The target was the SseB protein N-terminal domain-containing protein from Leucobacter.

Target sequence (possibly a single domain): MLNDPLHDTSGLRGARARAGRAAAANARGRDPQRIVPPLLYLPVRLLPDGSRIAERLRTTDERVALLAFTALDRLVGSCGPSQAWAVVEVVALDALQAEQPFDLVAFDPDIPIELLGGGRLS

Starting nanobody (VHH), with residues numbered sequentially along each chain: QVQLVESGGGSVQAGGSLRLSCAASGRTYLLQAMAWFRQAPGKERENVAVIRWNNGRTYYAESVKGRFTISRDNAKNTVYLQMNSLKPEDTAVYYCAASDRLSDNYNLEEVYDYWGQGTQVTVSS

This is the structural model for those sequences.
């Protein structure tokens, strides 16, 4: 059963956020729900100075989405086998937001093929 | 972690319009959906409309389709319910709700952990 955080990929315009300092039933609730896990896998970009920034994408309604994956195999499947990544605690997302602003977290997003290359986000 | 404040309720004649607002604050970047529910006297609370946080997709109860519109102002983290062609049957306490759960069914009350205090809408004949 789909959680639909990924459907808004139509707003991705091939732009990737850069390191500017500058994106989270039935009668008794028998409908399946997934809990957001305490740890997330974030695709990152390695900058020339050796620092890393989290990948963010713009939605169709002009918001900035932080890309996050609930499991590493989902990150690799969506971004590719050469995609660099980091693990972040959900409780630390406020601190990440202060360093790299974002408006929402996209969980387990499908990445449009035009944003991929060389086994990673381009 | 998320606080919701509703406003915009009141009394109106049948056929009239009202707009409800719900401002969300706190860790809103984890939200998956916001919704309006209503509870008429002597009845169970029911879903009225849902808006998905990521893609803006909307759902409406059959009794309100074509008359009510849920929308979002991203700059203010505020959700609206525009209620047109109001009927006496729309009289209820309206509740804003928000969910940070990953679910297939955001019309279900159980999915929502964050609730406003409710605002009264009264539609007179």
């Amino acid at each position: 059963m789909l959680n639909d955080p990924l459907h808004d990929t139509s707003g991705l315009r091939g732009a990737r956020a850069r390191a500017g300092r500058a994106a989270a039933a039935n009668a008794r609730g028998r409908d399946p729900q997934r809990i957001v896990p305490p740890l997330l896998y974030l695709p990152v970009r390695l900058l020339p100075d050796g620092s890393r920034i989290a990948e963010r994408l713009r939605t169709t309604d002009e918001r900035v989405a932080l890309l996050a994956f609930t499991a590493l195999d989902r990150l690799v499947g969506s971004c590719g086998p050469s995609q660099a990544w980091a693990v972040v605690e959900v409780v630390a997302l406020d601190a990440l937001q202060a360093e790299q602003p974002f408006d929402l977290v996209a969980f387990d997003p499908d990445i449009p093929i035009e944003l991929l290359g060389g086994g990673r986000l381009s | 972690q998320v606080q919701l404040v509703e406003s915009g309720g009141g009394s109106v004649q049948a056929g009239g319009s009202l707009r409800l607002s719900c401002a969300a604050s706190g860790r809103t970047y984890l939200l998956q959906a916001m919704a309006w529910f209503r509870q008429a006297p002597g009845k169970e609370r029911e879903n009225v409309a849902v808006i998905r946080w990521n893609n803006g997709r909307t759902y409406y109860a059959e009794s309100v389709k074509g008359r009510f519109t849920i929308s979002r102002d991203n700059a203010k983290n505020t959700v609206y319910l525009q209620m047109n062609s109001l009927k006496p049957e729309d009289t209820a306490v309206y509740y804003c709700a928000a969910s940070d759960r990953l679910s297939d069914n955001y019309n279900l009350e159980e999915v929502y952990d964050y609730w406003g205090q409710g605002t009264q809408v009264t539609v007179s004949s």

Every structure and effect on binding here was computed from predicted interfaces, and none was measured.

## Arg27Gly + Leu108Tyr

Binder Arg27, in CDR1, formed a salt bridge with target Asp94 and hydrogen-bonded to the Val90 backbone; CDR3's Leu108 rested against target Asp31. Predicted affinity was much lower, so the starting nanobody remained the working design. The mutant could not be placed reliably, possibly because glycine cannot pair with Asp94 and loosens the loop.

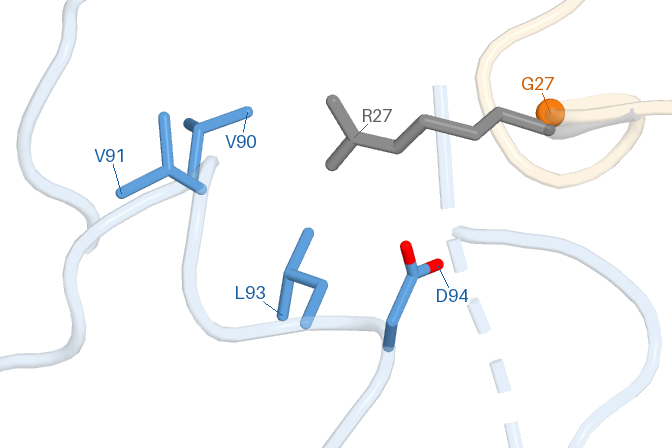
Arg27Gly overlaid on the earlier pose, with the old side chain gray, the new residue orange, and target Val90, Val91, Leu93 and Asp94 blue. Only one of the repeated predictions is pictured each time, with dashes for its possible hydrogen bonds; some don't hold up in repeat predictions, and the text doesn't count them.

## Ser103Asn + Leu108Arg

Both CDR3 residues met target Asp31, Ser103 through a hydrogen bond and Leu108 by packing. This mutant had higher predicted affinity and became the working design. The binder shifted, leaving Asn103 grazing target Arg34 and Arg108 without a consistent partner. Binder Asn74 lost its bond to the target's Asp61 backbone, and Leu102 its packing against Arg34. These contacts do not explain the gain.

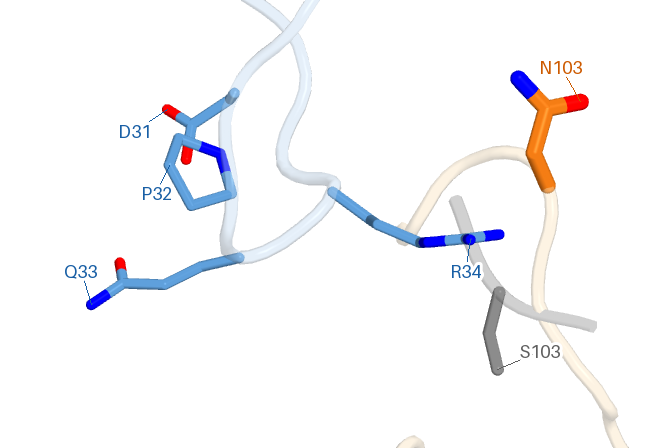
Ser103Asn beside target Asp31, Pro32, Gln33 and Arg34.

## Trp53Ile + Asn103Ser

Trp53 in CDR2 hydrogen-bonded through its backbone to target Arg63, while binder Asn103 brushed Arg34. Predicted affinity came out lower, and neither change was kept. Ile53 preserved the backbone bond, and Ser103 lay against target Gln33. The shifted pose added contacts, including a salt bridge from binder Arg108 to Asp31, but broke the one from framework Arg72 to target Asp61, which may have cost more.

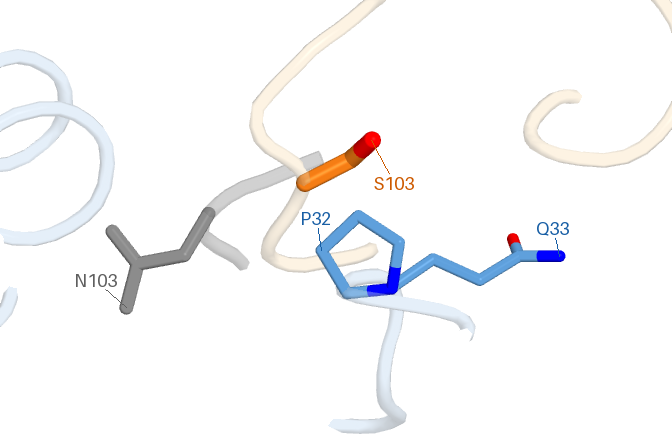
Asn103Ser near target Pro32 and Gln33, with the earlier binder overlaid on the new pose.

## Tyr29Arg + Leu102Ile

CDR1's Tyr29 nestled among target Leu93, Gln97, Phe102 and Leu104, hydrogen-bonding to Asp94 and pairing backbones with Val105. CDR3's Leu102 touched target Val36 and Phe107 and paired backbones with Arg34. The mutant was dropped, its predicted affinity far lower. No dependable pose emerged; charged arginine probably suited the tyrosine's largely nonpolar site poorly, though isoleucine may have contributed.

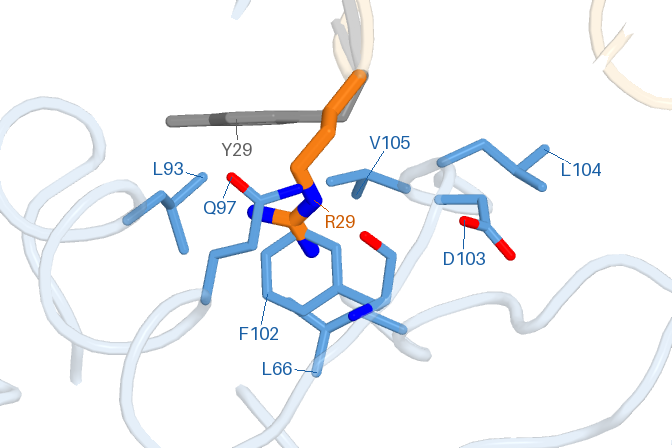
Tyr29Arg overlaid on the earlier pose among target Leu93, Gln97, Phe102 and Leu104.

## Tyr29Met + Leu30Arg

In CDR1, Tyr29 occupied the patch around target Leu93, and Leu30 leaned on target Phe107. Replacing both gave much lower predicted affinity, and the working design stood. The mutant's placement was uncertain. Methionine lacks tyrosine's ring and hydroxyl, and arginine brings charge to a nonpolar contact, so either could have been responsible.

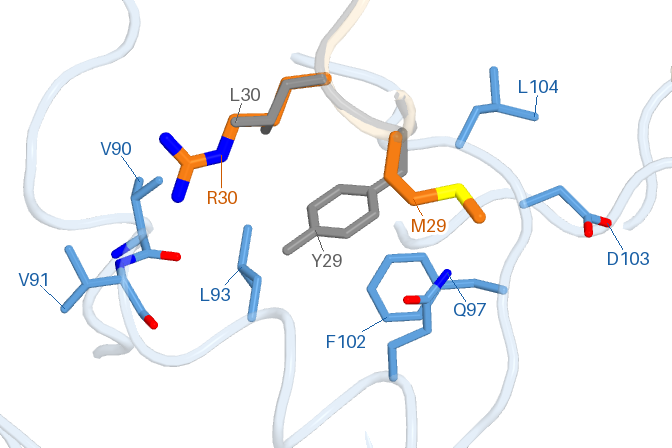
Tyr29Met + Leu30Arg overlaid on the earlier pose near target Val90, Leu93, Phe102 and Leu104.

## Tyr29Asn + Arg101Ser

Binder Tyr29 packed and hydrogen-bonded around target Leu93 and Asp94, whereas CDR3's Arg101 only skimmed Gln33 and Arg34. Predicted affinity was far lower, and the pair was discarded. The nanobody adopted a different pose, with Asn29 against target Leu47 and Ile53 and Ser101 against Arg58. Small, polar asparagine probably could not hold CDR1 at its former site.

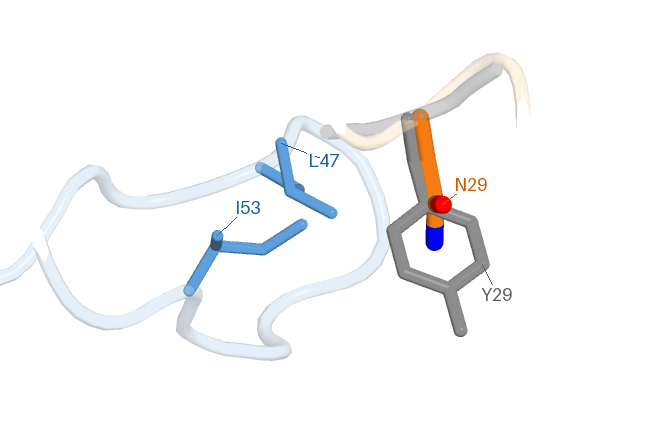
Tyr29Asn near target Leu47 and Ile53, with the earlier binder overlaid on the new pose.

## Tyr29Asn + Leu102Phe

Binder Tyr29 sat against target Leu93 and its neighbors, and binder Leu102 against Val36 and Phe107. With much lower predicted affinity, this mutant was set aside. It had no trustworthy pose. Losing the tyrosine ring was a likely cause, and the bulkier phenylalanine may also have fitted poorly.

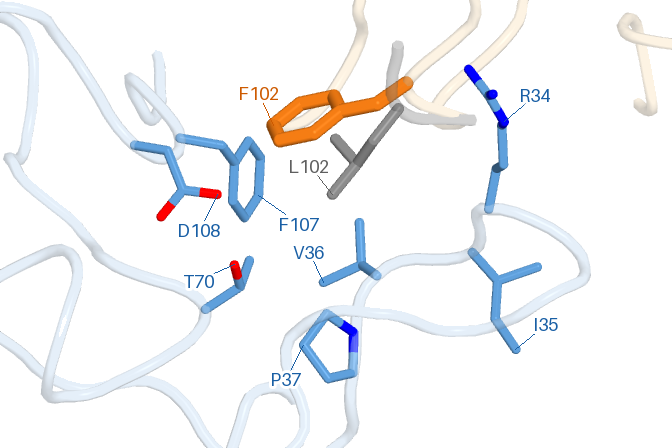
Leu102Phe overlaid on the earlier pose near target Arg34, Val36 and Phe107.

## Gln32Ile + Asp100Ile

Gln32 in CDR1 contacted target Phe107, and Asp100 in CDR3 just reached target Val36. The changes left predicted affinity far lower and were not retained. Each isoleucine kept its predecessor's contact, but the binder moved and its Leu30 came off Phe107. Branching close to the backbone may have reshaped the loops.

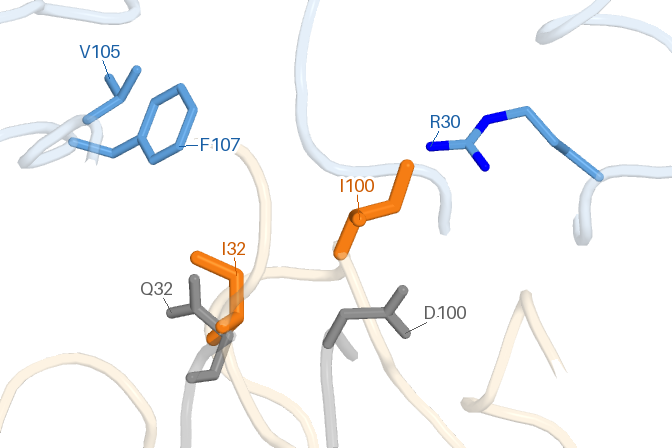
Gln32Ile + Asp100Ile with target Arg30, Val105 and Phe107.

## Asp100Thr + Tyr106Ile

Within CDR3, Asp100 grazed target Val36, and Tyr106 had no persistent target contact. Predicted affinity was higher, making this mutant the working design. Thr100 and Ile106 touched no more than their predecessors, but the pose adjusted. Binder Leu102 gained packing and further hydrogen bonding with target Arg34, and Asn103 bonded to that residue's backbone. The benefit was probably indirect, through better seating of the loop.

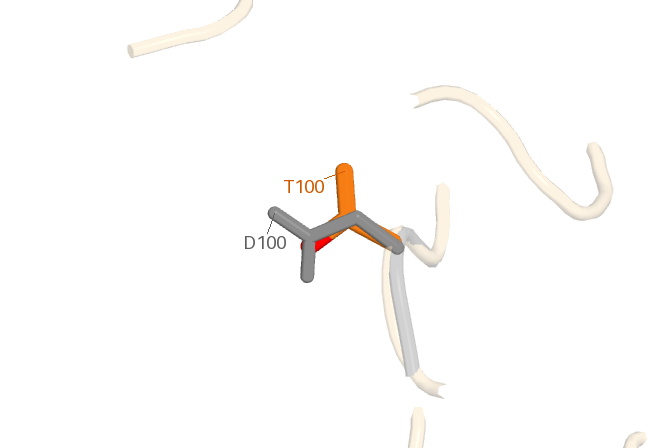
Asp100Thr with the earlier binder overlaid on the new pose and no target residue near enough to draw.

## Asn54Tyr + Leu102Thr

The backbone of CDR2's Asn54 bonded to target Arg63; binder Leu102 bonded to Arg34 and packed against Arg34, Val36 and Phe107. Much lower predicted affinity ruled the pair out. In a shifted pose, Tyr54 kept its bond and binder Gln32 gained one to the Val105 backbone. However, Thr102 retained only Phe107, and binder Asn103 released Arg34, suggesting that threonine was too small and polar to seat CDR3.

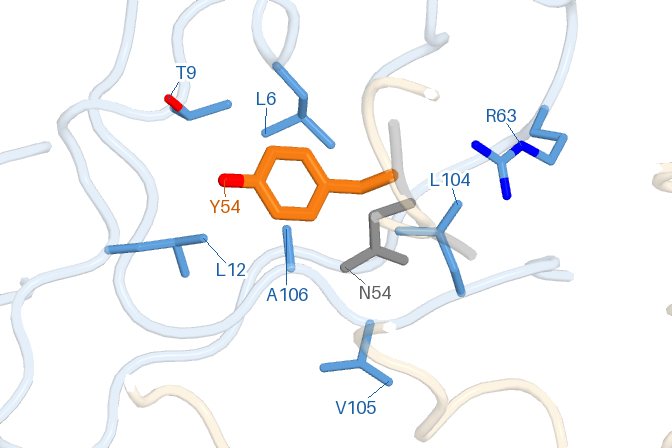
Asn54Tyr near target Leu6, Thr9, Leu12, Arg63 and Leu104.

## Arg52Lys + Asn103Tyr

Arg52 in CDR2 had no regular target partner. Binder Asn103 hydrogen-bonded to the backbone of target Pro32 and Arg34 and lay against Gln33 and Arg34. Predicted affinity was far lower, leaving the working design unchanged. Lys52 also lacked a partner, while Tyr103 packed against target Arg30, Asp31 and Arg34 in a shifted pose. Binder Gln32 left Phe107, and Leu102 lost some bonding to Arg34. Aromatic packing apparently could not replace asparagine's hydrogen bonds.

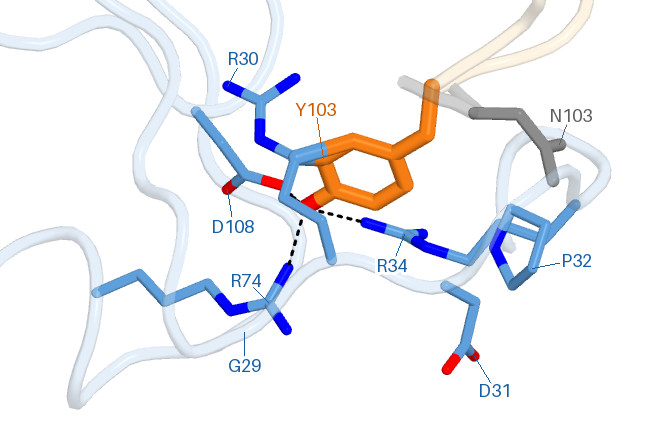
Asn103Tyr beside target Arg30, Asp31, Pro32 and Arg34.

## Tyr29Ser + Asn54Trp

Binder Tyr29 covered target Leu93, Gln97, Phe102, Leu104 and Val105, and Asn54's backbone bonded to target Arg63. The mutant showed much lower predicted affinity and was abandoned. Its position on the target was unresolved. Serine probably left the tyrosine site unfilled, although tryptophan's bulk could also have interfered.

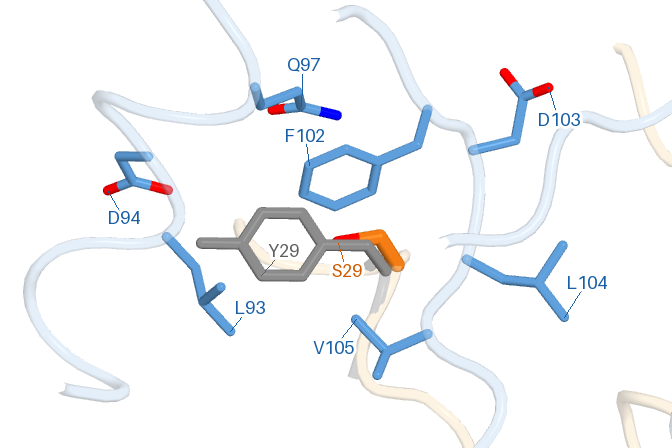
Tyr29Ser overlaid on the earlier pose among target Leu93, Asp94, Phe102 and Leu104.

## Asn103Ser + Asp104Glu

In CDR3, Asn103 bonded to the target backbone at Pro32 and Arg34, and Asp104 lightly touched target Ala15. Predicted affinity was lower, so both original residues stayed. Ser103 kept only the Arg34 bond, Glu104 brushed target Asp31, and binder Leu102 lost some bonding to Arg34. Serine may have been too short to bridge this stretch of backbone.

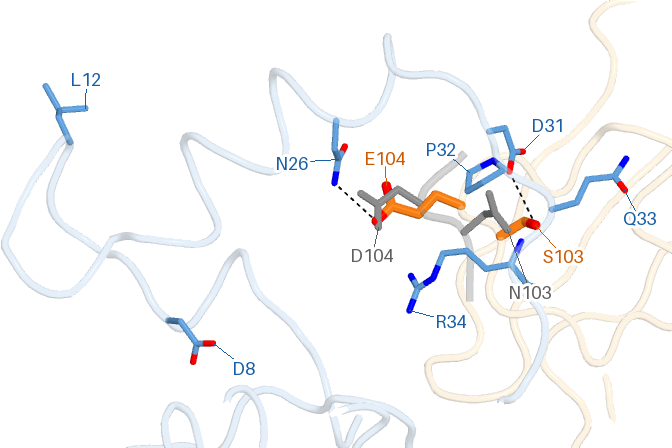
Asn103Ser + Asp104Glu near target Asp31, Pro32, Gln33 and Arg34.

## Arg101Leu + Asp104Asn

Binder Arg101 packed against and hydrogen-bonded to target Gln33, while Asp104 skimmed target Ala15. The result was lower predicted affinity, and the changes were not adopted. After a shift, Leu101 touched target Gln33 and Ile35, and Asn104 met His7 and Arg28, bonding to the latter's backbone. Binder Glu110 also bonded through its backbone to Gln33. These gains seemingly did not offset losing Arg101's hydrogen bond and Asn103's packing against target Arg34.

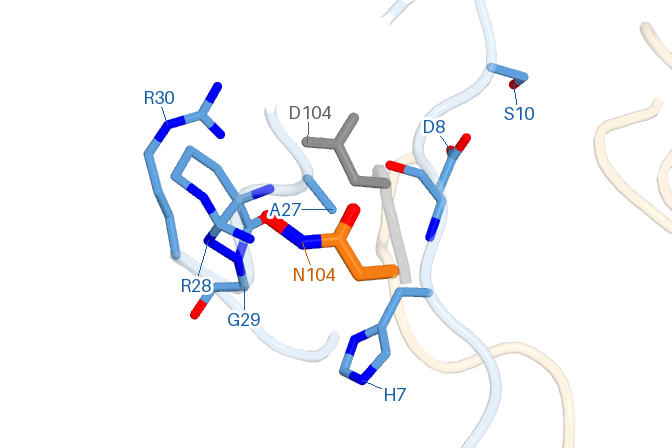
Asp104Asn near target His7, Asp8 and Arg28.

## Asn103Ser + Ile106Tyr

These changes restored starting residues in CDR3, where Asn103 engaged target Pro32 through Arg34 and Ile106 made no lasting contact. The mutant's predicted affinity was lower, and the working design was kept. Ser103 and binder Val111 rested on target Gln33, while Tyr106 found no stable partner. Position 103 lost its hydrogen bonds and Leu102 some bonding to Arg34, plausibly explaining the decline.

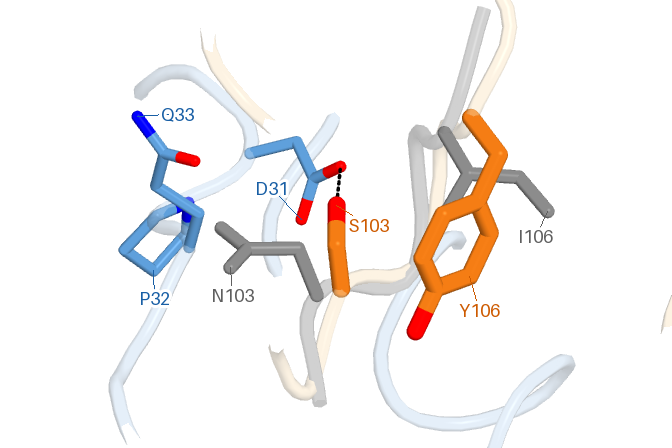
Asn103Ser + Ile106Tyr near target Asp31, Pro32 and Gln33, with the earlier binder overlaid on the new pose.

## The resulting design

The best design carried Asp100Thr + Ser103Asn + Tyr106Ile + Leu108Arg. Its predicted affinity was much higher than the starting nanobody's, and its interface was modelled with confidence.

Final sequence: QVQLVESGGGSVQAGGSLRLSCAASGRTYLLQAMAWFRQAPGKERENVAVIRWNNGRTYYAESVKGRFTISRDNAKNTVYLQMNSLKPEDTAVYYCAASTRLNDNINREEVYDYWGQGTQVTVSS

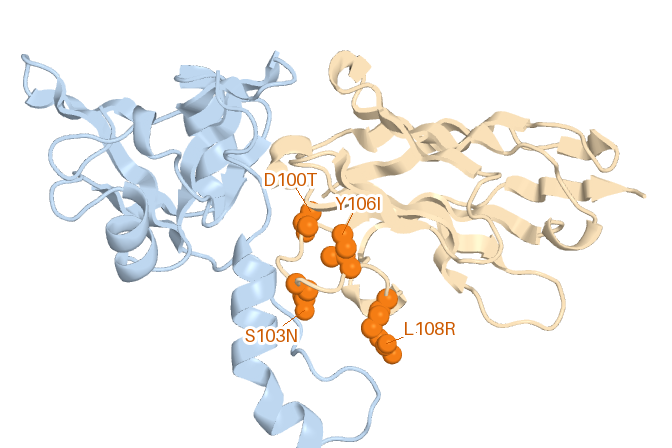
The final complex, with the target pale blue, the binder pale orange and side chains that differ from the start as orange spheres.

Because changes came in pairs, single-position preferences remain inferences. In CDR1, the predictions favored Tyr29, with its ring on the patch formed by target Leu93, Phe102 and Leu104 and hydrogen bonding to Asp94. Alongside it, positively charged Arg27 paired with Asp94, and Leu30 and Gln32 covered target Phe107. CDR2 positions 53 and 54 held target Arg63 through their backbones, while framework Arg72 and Asn74 engaged Asp61.

In CDR3, the predictions favored a hydrogen-bonding arginine at 101 for target Gln33, a nonpolar leucine at 102 for Arg34, Val36 and Phe107, and asparagine's amide at 103 for the Pro32 and Arg34 backbone. Thr100, Ile106 and Arg108 made little direct contact. The predictions argued against replacing Tyr29 or Leu102, putting serine or tyrosine at 103, or trading these hydrogen bonds for extra packing nearby.